Design review of a minibinder for a Thioclava HPt domain protein

The target is an HPt domain-containing protein from Thioclava, and the sequence shown may be one domain of it. The site is a helical surface that combines hydrophobic side chains with a few charged ones. All structures and binding outcomes here are computational estimates, and none has been measured.

Target sequence: MVNVQTENHGVNLVIAQIRRDFVASLLQRSLTLEALKLAAAAAQDKDQAVFEIGAMAHKIAGVAGTLGFDRLSEISLALDTLIGPAGGGNHATTESWTKVQDLVETLLDEMEALMDQADS

Starting binder, 64 residues: PSPAEILRARALAYLEEEAKEHGKEPDPDEVDKLLDVIVAVGLNQDDEEPEDFARRVTNPYLNI

A model of the two together, with the target as the first chain:
Amino acid sequence: MVNVQTENHGVNLVIAQIRRDFVASLLQRSLTLEALKLAAAAAQDKDQAVFEIGAMAHKIAGVAGTLGFDRLSEISLALDTLIGPAGGGNHATTESWTKVQDLVETLLDEMEALMDQADS
Amino acid sequence: PSPAEILRARALAYLEEEAKEHGKEPDPDEVDKLLDVIVAVGLNQDDEEPEDFARRVTNPYLNI
């Protein structure tokens, strides 16, 4: 007896490949994000490092949401919203910087979790 | 052509080849999803040109 295969589509295979590519990209993105966090903590040019963190968060939020990585997208969007163009110049304050650091750590933790799941 | 147009054209070429190879048309909702995904992701790839990205992810039997 031959089963009819109606649910195995080339579209789903391509999307799955794109999801794997994105998860593989998280290693480099996390290393870059850690470097930016350290640069901002060094306080030499905190505004530039925070701006770059926001740009990275903005890009991750859009891609992750499209690919269905909902928690990663939510964390990235919160960080992007916190930094955003309207908030980009105000991250010199201790309170604002603390919030940025907390979200960056949360984002890094989720990236690591996704990478760990992919390695199994 | 714009980067978005390149990404869409490559995805549509893939879908046309799939339809010929398997003798059936894909679901329109799945086509729309693929186009949305490949454009959104392809435009946000800093390390790879859009055309190279689209070619790589639409040819899975070529080792990606």

In the starting model, the binder's second helix lies across target V11, V14, I15, I18, V63, T66 and L67, with the other helices and a loop alongside. Salt bridges join binder D46 to target K59 and binder R56 to target D21. Each step mutates the incumbent, the best design so far, and is compared with it. Residues belong to the binder unless marked as the target's.

The first step, L15K/V41L/V57A, is predicted to destabilize the complex severely, and no reliable pose emerges. V41 in helix 2 sits against target I18, V63 and L67, V57 in helix 3 meets target Q17 and I18, and L15 grazes target V11. Leucine may crowd the first spot while alanine underfills the second, but the effects cannot be separated.

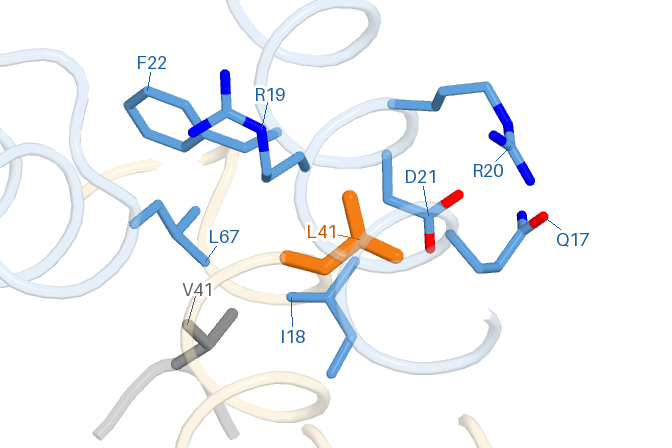
V41L laid onto the earlier pose near target I18, F22 and L67, with the old side chain gray, the new one orange and target residues blue. Only one of the repeated predictions is pictured each time, with dashes for its possible hydrogen bonds; the discussion ignores those that don't recur across predictions.

E18D/F53M/R56A is expected to reduce affinity sharply, leaving the binding mode unresolved. In helix 3, flexible methionine replaces the ring that rests on target I18, and alanine cannot pair with target D21. Those changes look more consequential than shortening E18, which only skims target G10.

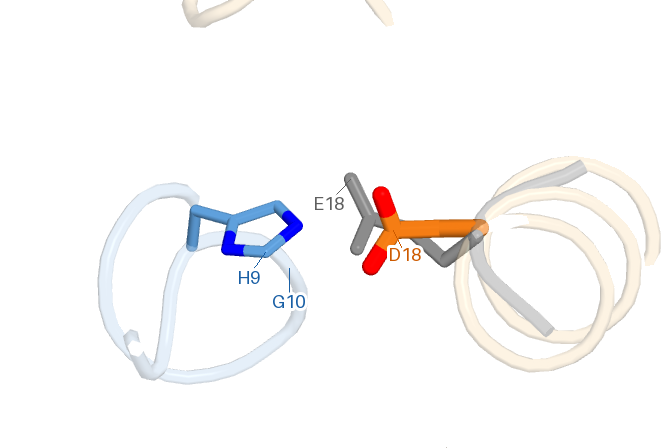
E18D beside target H9 and G10.

With E18A/D46G, predicted affinity is about the same, and the incumbent stays. Neither new residue keeps a steady contact, so the loop's salt bridge to target K59 is gone. The pose shifts, with Y14 leaving target G10 and V14 while Y61 reaches target V11 and I64 reaches target G10. The bridge appears dispensable, perhaps because these contacts compensate.

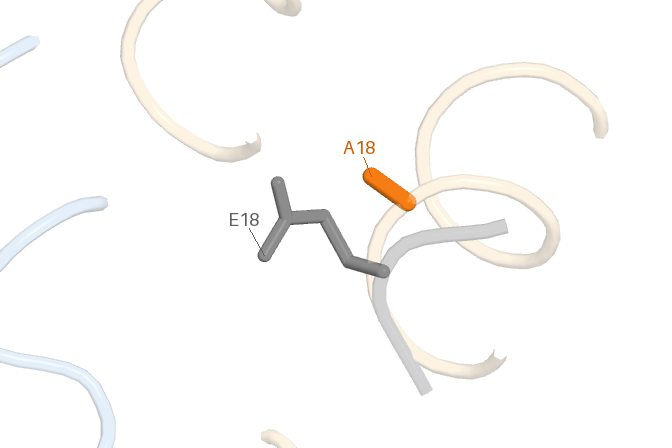
E18A, with the old binder laid onto the new pose and no target residue close enough to draw.

A large destabilization is predicted for I38S/N44L, which cannot be docked with confidence. I38 in helix 2 has only slight contact with target I18, but serine may weaken the binder's own core. In the loop, leucine removes the polar amide that N44 holds against target K59 and V63. Either could be responsible.

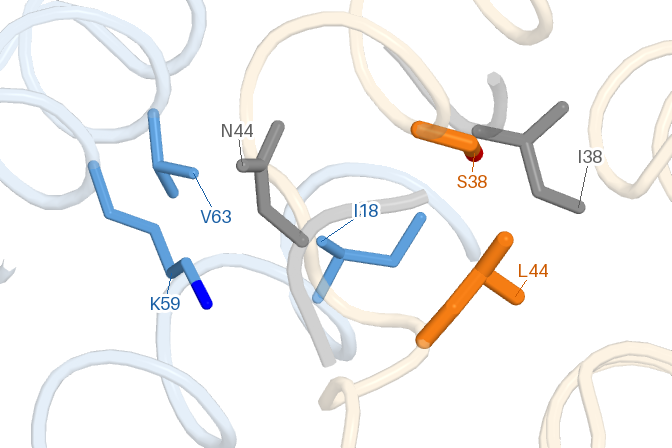
N44L and I38S laid onto the earlier pose, with target I18, K59 and V63.

Y14M/E30A leaves the predicted stability of the complex essentially unchanged and is not kept. Methionine in helix 1 gives up the tyrosine's hydrogen bond to the target G10 backbone and its contact with target V14. A30 just brushes target N8 and V11, whereas glutamate lay against the latter. As the pose moves, I64 finds target V11 and R56 parts from target D21, so this salt bridge also seems expendable.

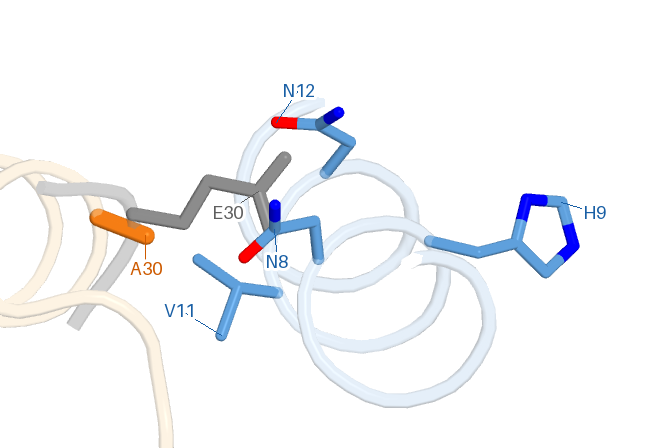
E30A near target N8, V11 and N12.

E30R/L34K/T58D is expected to reduce affinity greatly, and the model finds no dependable arrangement. E30 and L34 in helix 2 cover target V11, while L34 and helix 3's T58 cover target V14. Reversing one charge and adding two more around these valines plausibly makes the surface costly to bury.

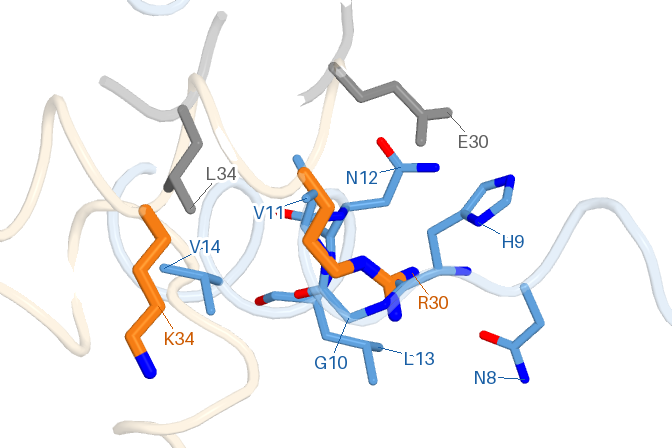
L34K and E30R laid onto the earlier pose, with target N8, V11 and V14.

For E30T/F53L, the complex is predicted to be destabilized. Threonine loses steady contact with target V11, and leucine scarcely reaches target I18. In the shifted pose, P60 and Y61 meet target V14 and V11, but Y14 disengages and K33 leaves target I15. Since alanine was tolerated at 30, suspicion falls on the lost ring at 53, or on threonine's poor fit in a helix.

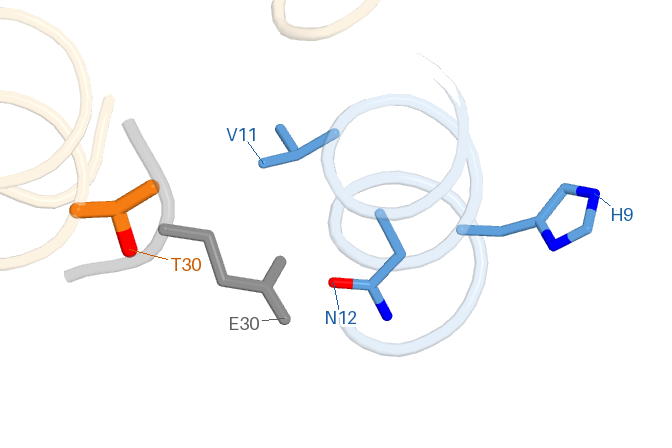
E30T near target H9, V11 and N12.

R56A/T58D is predicted to destabilize the complex drastically, with no trustworthy pose. Helix 3 loses its charge partner for target D21 and gains a carboxylate where threonine met target V14. Each mutation has already appeared in a large predicted loss. Because the salt bridge broke harmlessly under Y14M/E30A, aspartate beside the valine is the likelier cause, though it is not tested alone.

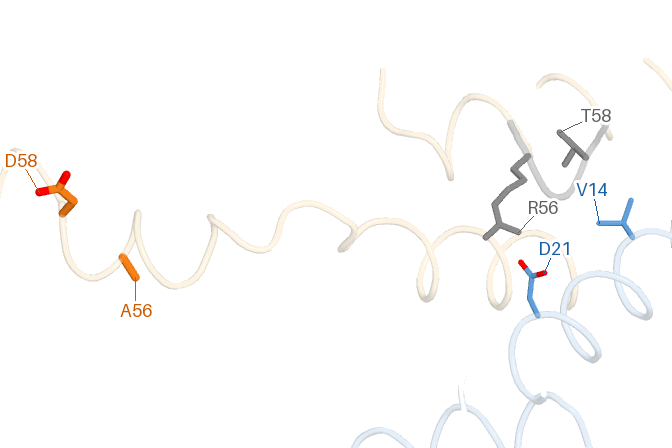
R56A and T58D laid onto the earlier pose, with target V14 and D21.

Affinity is expected to fall with L34V/D46T. Valine keeps leucine's contacts with target V11 and V14 and adds target I15, while threonine drops the bridge to target K59. The pose moves: the D27 backbone hydrogen-bonds to target N8 and I38 meets target V14, but E30, K33 and A40 lose target V11, I15 and T66, respectively. The shorter, branched side chain may seat helix 2 less well.

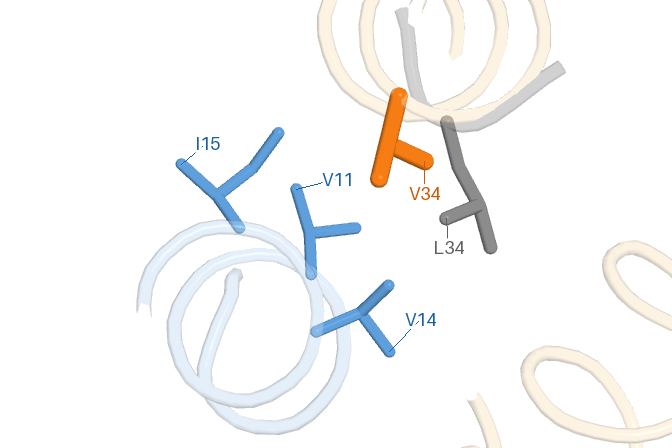
L34V among target V11, V14 and I15.

F53L/R56V is also expected to reduce affinity. Neither smaller side chain holds a steady contact, whereas the originals engaged target I18 and D21. The binder shifts, gaining Y61 against target V11 but losing Y14's contacts and V41's hold on target I18. Thinner coverage of that isoleucine may contribute, as with E30T/F53L.

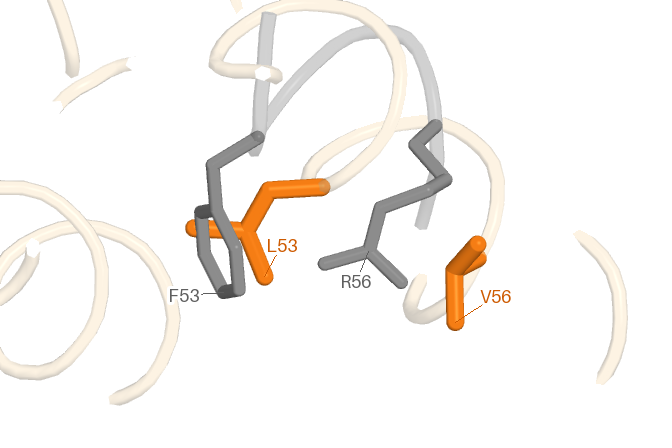
F53L and R56V, with the old binder laid onto the new pose and no target residue within drawing range.

The prediction for V41K/R56F is a steep loss of affinity and an undetermined pose. Lysine brings a long, charged chain to the hydrophobic spot formed by target I18, V63 and L67, and phenylalanine offers target D21 no charge partner. Both larger replacements for V41 accompany large predicted losses, suggesting limited room there.

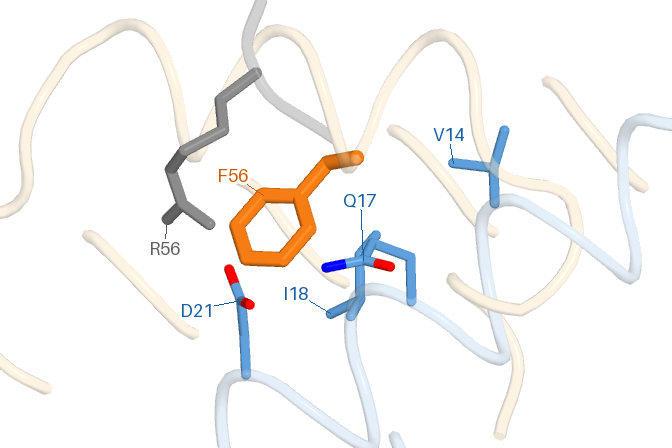
R56F laid onto the earlier pose, with target Q17, I18 and D21.

L15P/F53Y/R56K is predicted to destabilize the complex. Proline loses leucine's faint contact with target V11 and may kink helix 1. Tyrosine meets target I18 only lightly, and lysine, though still positive, does not sustain the bridge to target D21. L34 gains target I15, evidently without offsetting the cost.

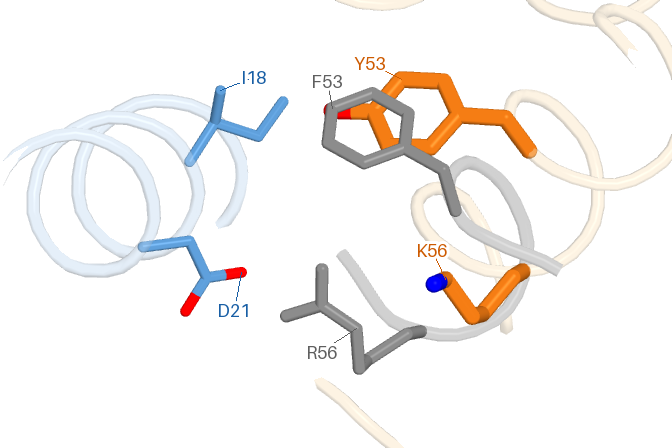
F53Y and R56K with target I18 and D21.

D36T/I64S is expected to enhance affinity and becomes the incumbent. Threonine in helix 2 grazes target T66 just as aspartate did, and the terminal serine gives up a marginal contact with target Q17. The contacts do not explain the gain. Removing a charge at the interface rim or an exposed hydrophobic side chain might help, but neither is isolated.

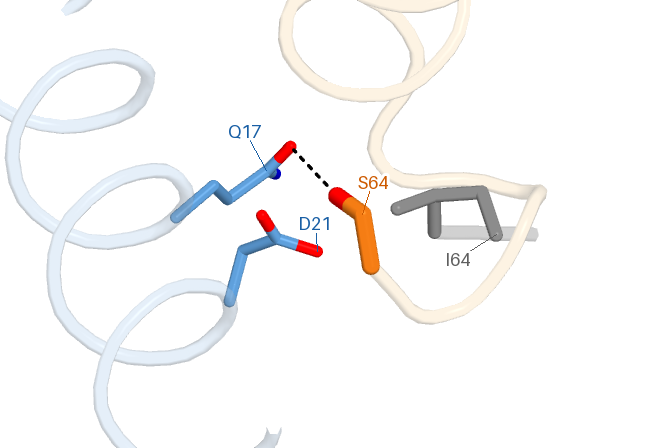
I64S near target Q17 and D21.

Made on this new incumbent, P26L/D27V/L34D is expected to reduce affinity. Both loop positions lose their light contact with target N8, and aspartate at 34 retains target V14 but not target V11. As the pose shifts, Y14 lets go and I38 moves from target I18 to target V14. A short, charged side chain probably covers the two valines poorly.

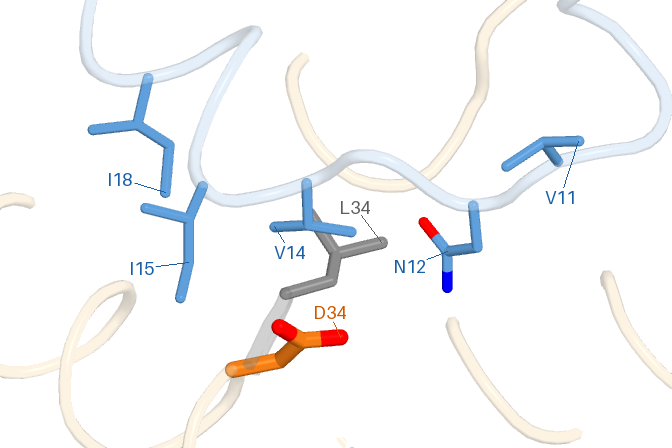
L34D near target V11, V14 and I15.

A less stable complex is predicted for L15M/P26E/A40V. Methionine preserves the contact with target V11, and glutamate loses proline's slight contact with target N8. Valine at 40 adds target V63 to alanine's contact with target T66, but V41 loses target V63, I38 loses target I18 and T58 loses target V14. The extra bulk may prop helix 2 away from the surface.

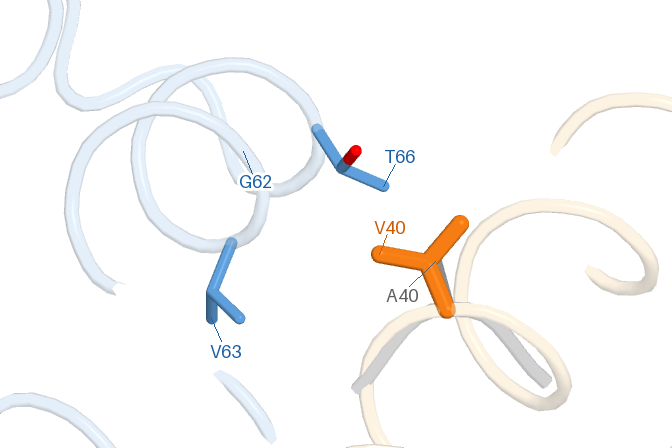
A40V beside target G62, V63 and T66.

E18Y/E25Q/L34P is predicted to destabilize the complex heavily, and no convincing pose remains. Tyrosine adds bulk where E18 lies against target G10, while the loop's E25 had no steady contact to lose. Proline is the main suspect, since it removes leucine's cover of target V11 and V14 and interrupts the backbone hydrogen bonding of helix 2.

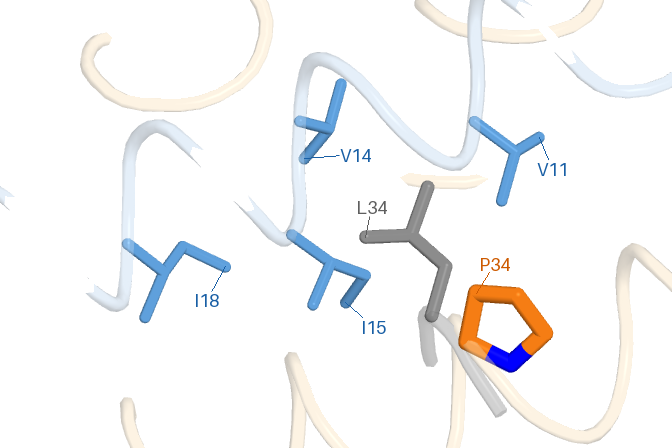
L34P with target V11, V14, I15 and I18.

D47E/F53Y/P60A is predicted to stabilize the complex and is carried forward. Loop position 47 has no steady contact before or after, tyrosine touches target I18 more lightly than phenylalanine did, and A60 newly skims target V14. In the shifted pose, E30 hydrogen-bonds to the target N8 backbone, V37 reaches target L67 and Y61 meets target G10. Y14 loses its contacts, and L34 leaves target V14. Removing proline may let helix 3 settle differently, though no mutation is isolated. F53Y also appeared in a predicted loss, so its own effect remains uncertain.

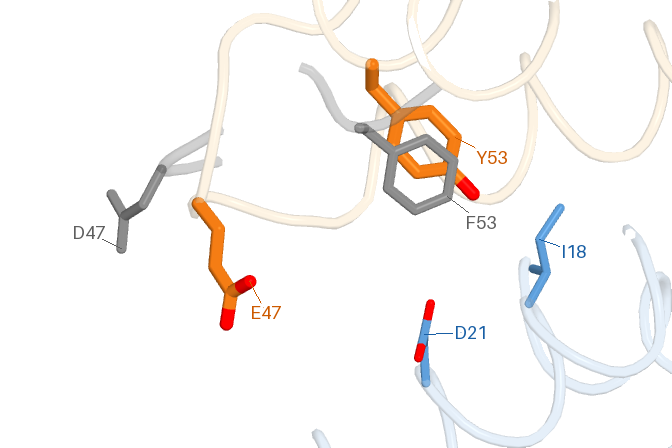
F53Y and D47E, with target I18 and D21.

The best design overall carries D36T/D47E/F53Y/P60A/I64S. It has a confidently modelled interface and is expected to enhance affinity greatly over the start.

Final binder: PSPAEILRARALAYLEEEAKEHGKEPDPDEVDKLLTVIVAVGLNQDEEEPEDYARRVTNAYLNS

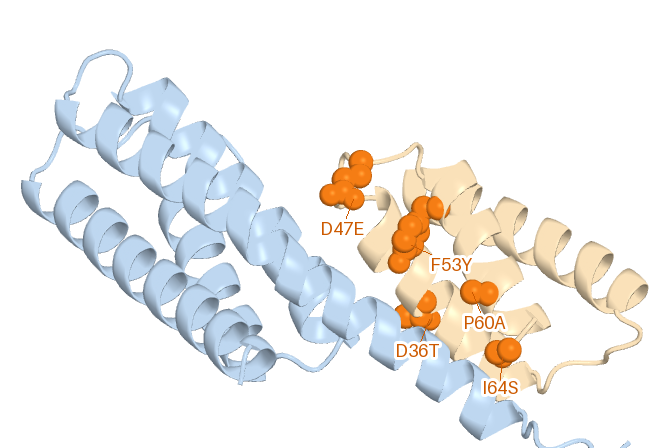
The whole final complex, with the target pale blue, the binder pale orange and side chains that differ from the start as orange spheres.

Against this target, the predictions favor a helix with compact hydrophobic side chains at its center: L34 on target V11, V37 across target I15, I18 and L67, A40 against target T66, and V41 against target L67. K33 adds cover for target I15, and helix 3 contributes V57 at target I18 and the aromatic Y61 over target G10 and V11. Polar residues suit the ends. E30 hydrogen-bonds to the target N8 backbone, although alanine was tolerated there earlier, and N44 lies against target K59 and V63 while its backbone hydrogen-bonds to target R29. Both improvements retain R56 and an aromatic ring at 53, but neither starting salt bridge appears essential.

The predictions disfavor new charges at 34, 41 and 58, extra bulk at 40 or 41, and proline introduced into helices 1 or 2. All these mutations were made in combination, so the cautions are inferences. Both predicted gains come from changes at the periphery that leave the central side chains of helix 2 in place.